# Designing a nanobody against HypA

The target is hydrogenase maturation factor HypA from Deferribacterales.

Target sequence: MHEVGIAQNILDIAVESALNNKAEIINKIHVKIGRLAAVENDALLFAFDALKEGTIAANALLKIEDIPIKGRCTDCKHEDFYDEMFFSCKKCGSYKVELLTGEELNITEIEVD

Starting nanobody, numbered sequentially rather than by an antibody scheme: DVQLVESGGGLVQPGGSLRLSCAASGRTISTYTMGWFRQAPGKAREFVVAITRSGSTFDAVSLEGRFTISRDNAKNTVYLQINSLRPEDTAVYYCASSLIERDPDGYLSGTPDYWGQGTLVTVSS

Here is the predicted structure of the unmutated complex.
């Protein structure tokens, strides 16, 4: 199960970071999830809630910033947002589009007491 | 207002099968993430399996695929099929629903916010 493993990793990293900073309670964990990260957000949120019990994150909320696909055409330099993995430049039609965002999977903030 | 009512629990033999139902009112199940949890006596509540709004399913790895969730939108009902039952599957099984929402700052979040009263499954030896 992909999302369960990701949720466990997020939880482990957040708990370790909080303990290293001598925090006693985690209130929120903010993560960036790119549309190309192959993560279903509903599944991740549900799995995190199931795994947080018995930890200092037991009452924490997981907050997801969903990151769109952004590409830059290497032929005409146009930047745009895309809905799918396979695409061509919206300005010139080139298939030479460099991916700028969309693959994120990382914690950006941990709120503690 | 929102109600989730589990049914179908009972006494079963090891190796048997059982289907649990979760009838929902006050929520249209196709627009929520729906899940099954279980709680054995003296143990913490444990995630079993869920189905997302898109119809994707995911389960706890330790359950080895013996638990399958499905839904019937016309009956507004979610099912849990339990196969190859083992004594350690003895627990009260709960249905839960969760709405994934975007807050004013643009973040997605959500946790299960409605729970049923549970239905007991007992696997004898």

All structures and outcomes here are computed predictions, not experimental measurements.

## CDR3 and the target's strand

What does Leu108→Thr do in the nanobody's CDR3? The mutant is predicted to bind much more weakly than the starting design, our first baseline. Leu108 rests against target Asn41 and Asp66 and forms a backbone-to-backbone hydrogen bond with target Ile64. With threonine, no reliable complex emerges, so any explanation is an inference: the shorter, more polar side chain may fill the site poorly.

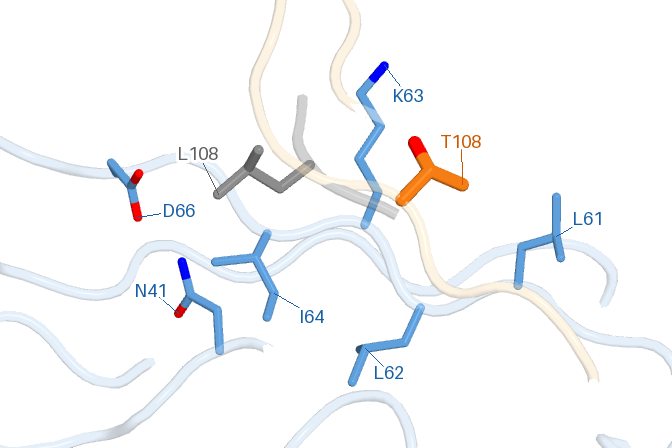
Leu108→Thr near target Asn41, Ile64 and Asp66, with the old side chain gray, the new one orange and target residues blue. Only one of the repeated predictions is pictured each time, with dashes for its possible hydrogen bonds; the text goes by what most predictions agree on, which may be fewer bonds.

How do Thr33→His in CDR1, Leu108→Ile and Ser109→Asn fare together? They underperform badly in silico. In the baseline, the nanobody's Thr33 touches target Phe46 and its Ser109 touches target Lys63. The mutant's placement is too uncertain to read new contacts from, and no single mutation can be blamed.

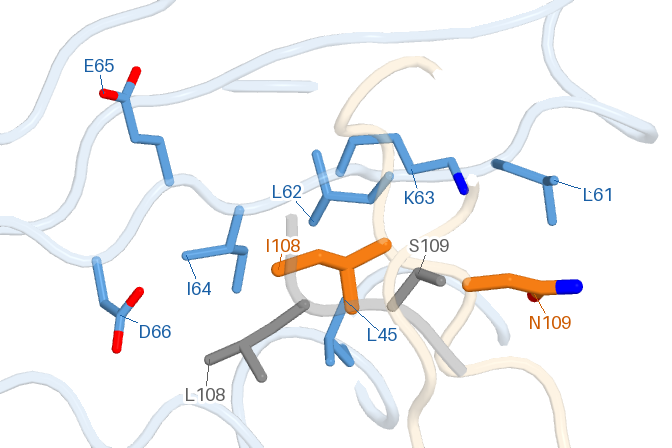
Leu108→Ile and Ser109→Asn, overlaid on the baseline's pose, near target Leu62, Lys63, Ile64 and Asp66.

What about Ser109→Thr alone? This mutant is predicted to bind more tightly and becomes the baseline. Threonine keeps the contact with target Lys63 and adds a hydrogen bond to the backbone of target Leu62. Elsewhere, the nanobody's Phe58 now reaches target Val4. Threonine's branched side chain favors an extended backbone, which may suit a segment lying along a strand.

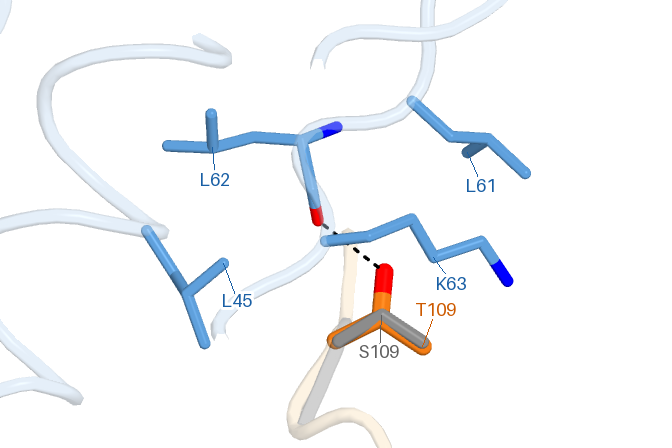
Ser109→Thr beside target Leu61, Leu62 and Lys63.

Where does Leu108→Asn lead? Predicted binding is far weaker, with no dependable pose to replace leucine's contacts with target Asn41, Ile64 and Asp66. Asparagine resembles leucine in outline but is polar, which suggests that nonpolar character matters here.

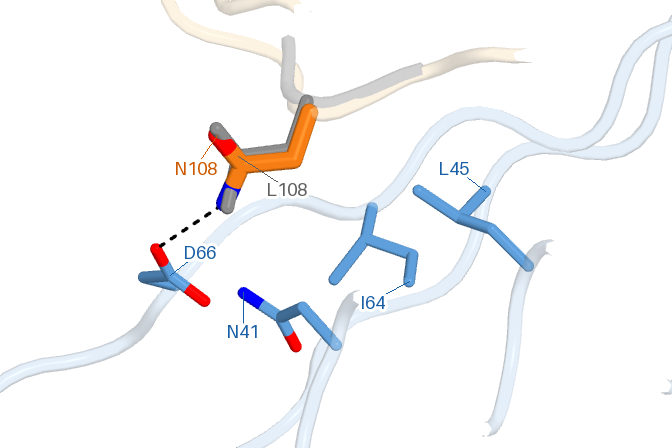
Leu108→Asn near target Asn41, Leu45, Ile64 and Asp66.

## CDR2 and CDR3 around the target's helices

What happens with Thr52→Val and Phe58→Leu in CDR2, plus Leu108→Phe? The mutant falls far below the baseline in silico. Valine lacks the hydroxyl that bonded Thr52 to target Glu40, though it still touches target Asp42 and Ala43. Leu58 keeps most of the ring's nonpolar contacts but loses target Met1. Phe108 retains the backbone bond to target Ile64 while leaving target Asn41. Any of these losses could contribute.

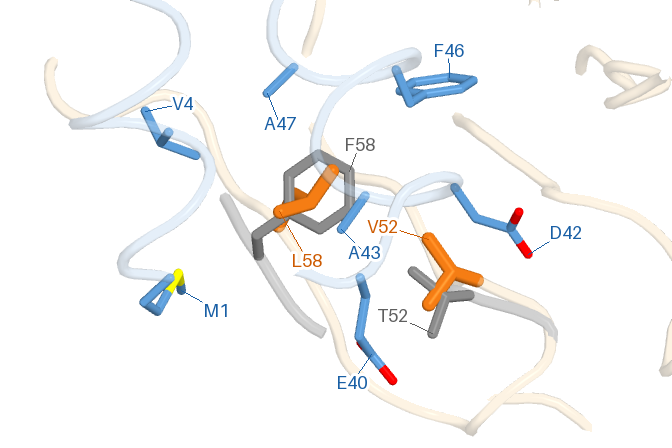
Phe58→Leu and Thr52→Val near target Met1, Val4, Glu40, Ala43 and Phe46.

How does Leu108→Glu compare? It is expected to bind much more weakly. Glutamate preserves the backbone bond to target Ile64 and forms a hydrogen bond with target Asn41, but puts a negative charge close to target Asp66. Repulsion and the loss of leucine's nonpolar packing probably outweigh the new bond.

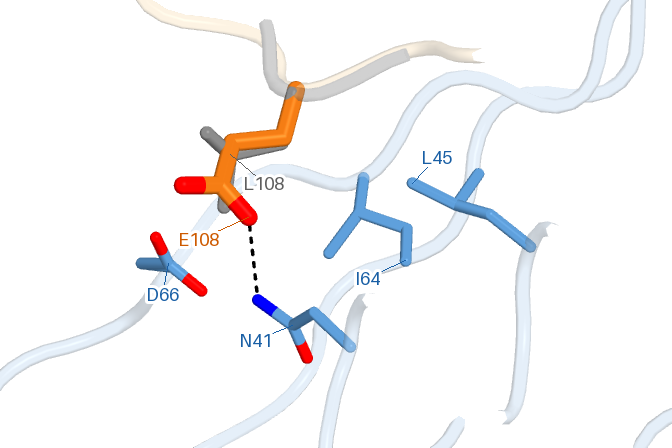
Leu108→Glu near target Asn41, Ile64 and Asp66.

What is the effect of Phe58→Trp? The mutant outperforms the baseline in silico and replaces it. The larger ring still covers target Met1, Val4, Phe46 and Ala47, although it gives up Ala43. Nearby, the nanobody's Thr33 gains hydrogen bonds to target Asp42, its Thr52 trades target Glu40 and Asp42 for Met1, and its Ser56 loses a bond to target Glu40. The gain may come from this rearrangement as much as from the ring.

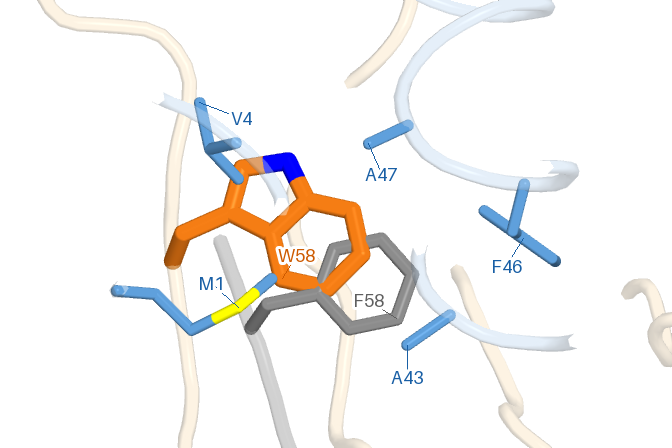
Phe58→Trp among target Met1, Val4, Ala43, Phe46 and Ala47.

What follows from combining Thr52→Leu, Leu108→Arg and Thr109→Val? The computed result is much weaker binding, without a trustworthy pose. The nanobody's Thr52 had been touching target Met1 and Ala43. Valine removes the hydroxyl available for bonding to target Leu62, and arginine replaces leucine with a long, charged side chain. Their separate effects are unknown.

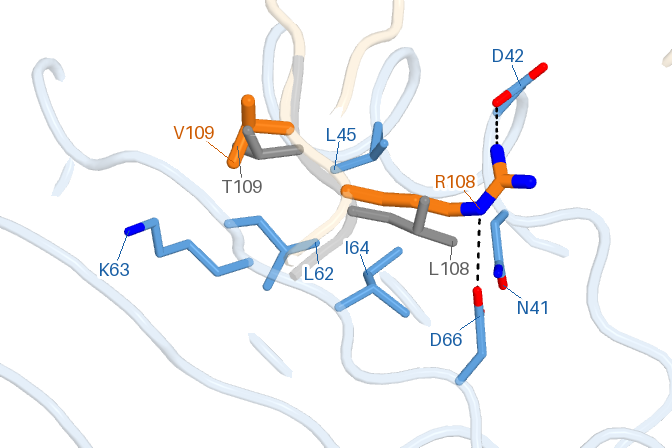
Leu108→Arg and Thr109→Val near target Asn41, Leu62, Lys63, Ile64 and Asp66.

How does CDR3 respond to Gly110→Ile? The mutant underperforms by a wide margin in silico and has no convincing placement. Glycine only grazes target Leu45, but sparse contact need not mean spare room. Isoleucine may crowd the interface or prevent a backbone bend that glycine allows.

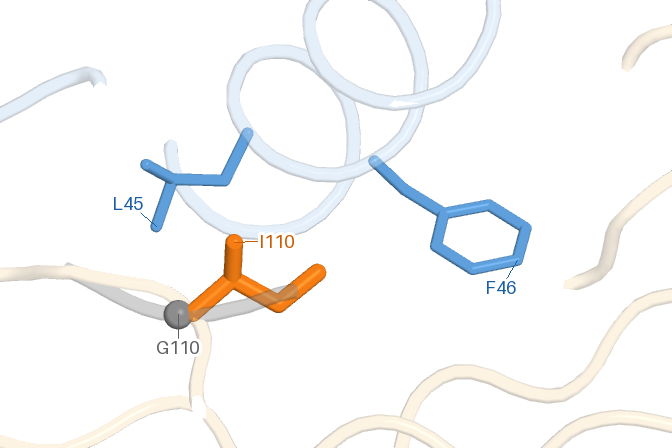
Gly110→Ile beside target Leu45 and Phe46.

What do Thr52→Val, Arg102→His and Leu108→Ile produce? Binding is predicted to be far weaker. The nanobody's Val52 and Ile108 keep their predecessors' contacts, but His102 makes no lasting contact where arginine formed a salt bridge with target Asp66. The nanobody's Ser54 also loses its bond to target Glu40, and its Ile100 leaves target Leu45. The missing salt bridge is a plausible cause, though it is not tested alone.

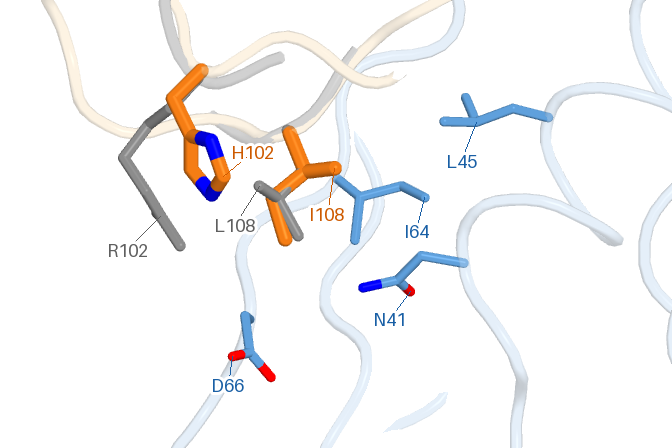
Leu108→Ile and Arg102→His near target Asn41, Leu45, Ile64 and Asp66.

How does the set Ala96→Lys, Tyr107→Arg and Leu108→Lys perform in CDR3? It underperforms heavily in silico. Where alanine just brushed target Phe46, Lys96 packs against it and forms a salt bridge with target Asp49. Lys108 pairs with target Asp66 but leaves Asn41, while Arg107 bonds to target His30 and drops tyrosine's contact with Lys63. The nanobody's Thr52, Ser54 and Thr111 lose contacts too. New salt bridges may not repay the disturbed packing and the cost of stripping water from charges.

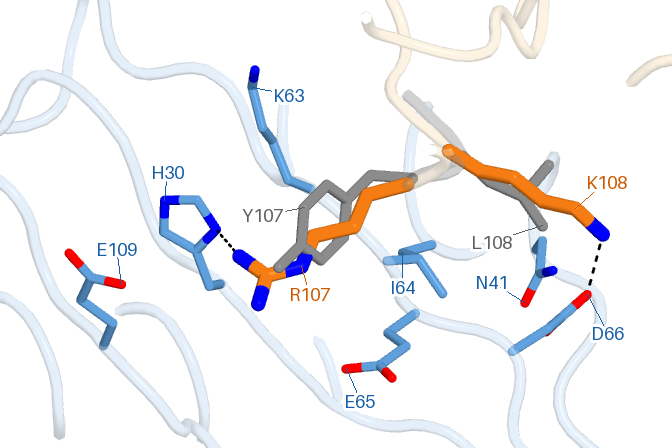
Leu108→Lys and Tyr107→Arg near target His30, Lys63, Glu65 and Asp66.

What comes of Thr52→Ile, Trp58→Phe and Pro112→Ile? This mutant is predicted to bind more tightly, and all three mutations enter the baseline. Ile52 lies against target Glu40, Asp42 and Ala43, and the restored Phe58 regains target Ala43 while leaving Ala47. In CDR3, Ile112 keeps proline's contacts with target Phe46 and Asp49 and adds a backbone hydrogen bond to Asp49, plausibly through the amide hydrogen that proline lacks.

The nanobody's Leu108 and Thr109 also reach target Leu45 and Leu61, respectively. Hydrogen bonds from its Thr33, Ser54 and Thr109 disappear, so better packing may be compensating. The credit belongs to the combination.

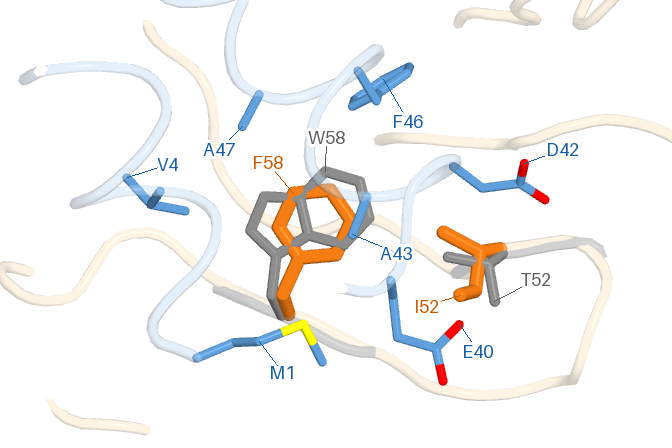
Trp58→Phe and Thr52→Ile, with the earlier nanobody overlaid on the new pose, near target Met1, Val4, Glu40, Asp42, Ala43 and Phe46.

## The Phe46 contact and the strand face

How do Gly35→Asp in CDR1, Ile52→Met and Tyr107→Trp work out? Modelled binding is much weaker, and the pose is unresolved. The nanobody's Gly35 sits at the fringe of target Phe46, where a buried charge could be costly. However, methionine also alters the side chain facing target Ala43, and tryptophan enlarges the one over the target's strands, so the cause stays open.

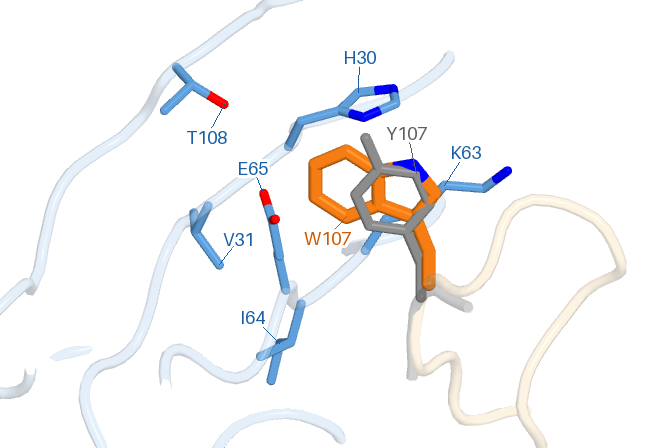
Tyr107→Trp near target His30, Lys63, Ile64 and Glu65.

What does Tyr107→Leu change? Predicted binding is about the same, and the baseline keeps tyrosine. Leucine touches the same target residues: His30, Lys63, Ile64 and Glu65. The nanobody's Thr109 recovers its bond to target Leu62 but loses Leu61. Position 107 appears to need neither a ring nor a hydroxyl.

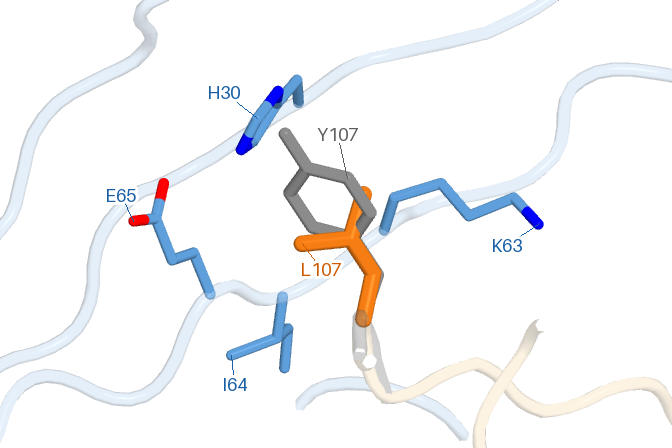
Tyr107→Leu against target His30, Lys63, Ile64 and Glu65.

What is the result of Gly35→Leu on its own? The mutant is predicted to bind far more weakly. Leucine packs against target Phe46, which glycine hardly reached, and the nanobody's Ile52 now touches that ring too. But the framework's Phe37 loses target Phe46 and Ala50, and its Phe47 loses target Ala50. The added bulk seems to take up space the target's ring needs, pushing the helix away from the framework.

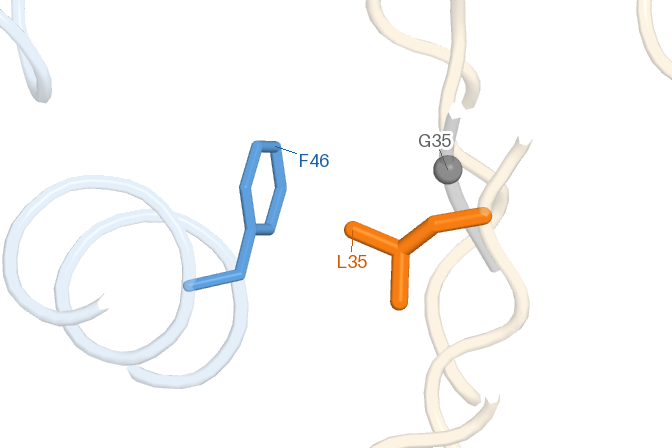
Gly35→Leu next to target Phe46.

And what of Thr109→Tyr? It performs on a par with the baseline in silico, so threonine stays. Tyrosine lies against target Leu61 and Lys63 just as threonine does, suggesting that this position has room for a ring but gains little from it.

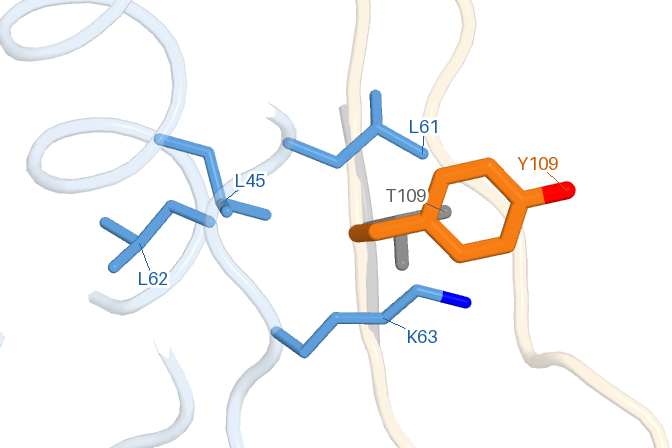
Thr109→Tyr near target Leu61 and Lys63.

## What HypA wants from a binder

The best design carries Thr52→Ile, Ser109→Thr and Pro112→Ile, with position 58 back at phenylalanine. It far outperforms the starting nanobody in silico, and its interface is predicted with confidence.

Final sequence: DVQLVESGGGLVQPGGSLRLSCAASGRTISTYTMGWFRQAPGKAREFVVAIIRSGSTFDAVSLEGRFTISRDNAKNTVYLQINSLRPEDTAVYYCASSLIERDPDGYLTGTIDYWGQGTLVTVSS

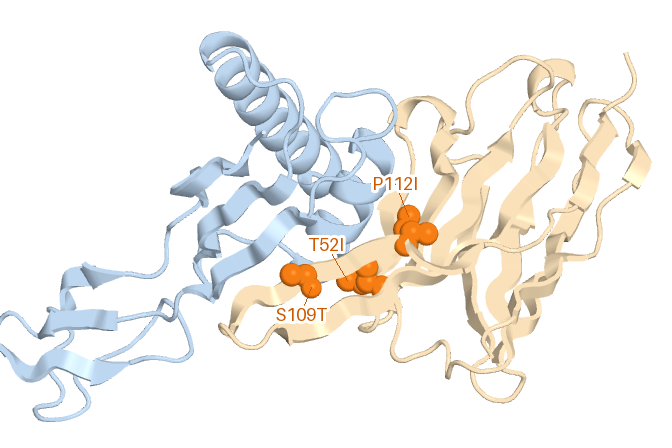
The final complex, with the target pale blue, the nanobody pale orange and side chains that differ from the start shown as orange spheres.

The predictions favor a largely nonpolar cradle for target Phe46, formed by the nanobody's Thr33, Phe37, Phe47, Ala50, Phe58, Ser98 and Ile112. They favor an aromatic side chain at nanobody position 58, facing target Met1 and Val4, and support isoleucine at 52 and 112, although only as part of a combination.

Along the target's strand, they favor the nanobody's Leu108, with its backbone bonded to target Ile64. Every mutant replacing it does much worse, including the single changes to threonine, asparagine and glutamate. Its neighbors are more forgiving: tyrosine or leucine serves at 107, and threonine or tyrosine at 109. The best design also keeps salt bridges from its Arg53, Arg102 and Asp103 to target Asp42, Asp66 and Lys63, respectively, though none is tested in isolation.

The predictions argue against bulk at the nanobody's Gly35 and Gly110, against polar or charged replacements for its Leu108, and against adding contacts at the expense of the packing already around target Phe46.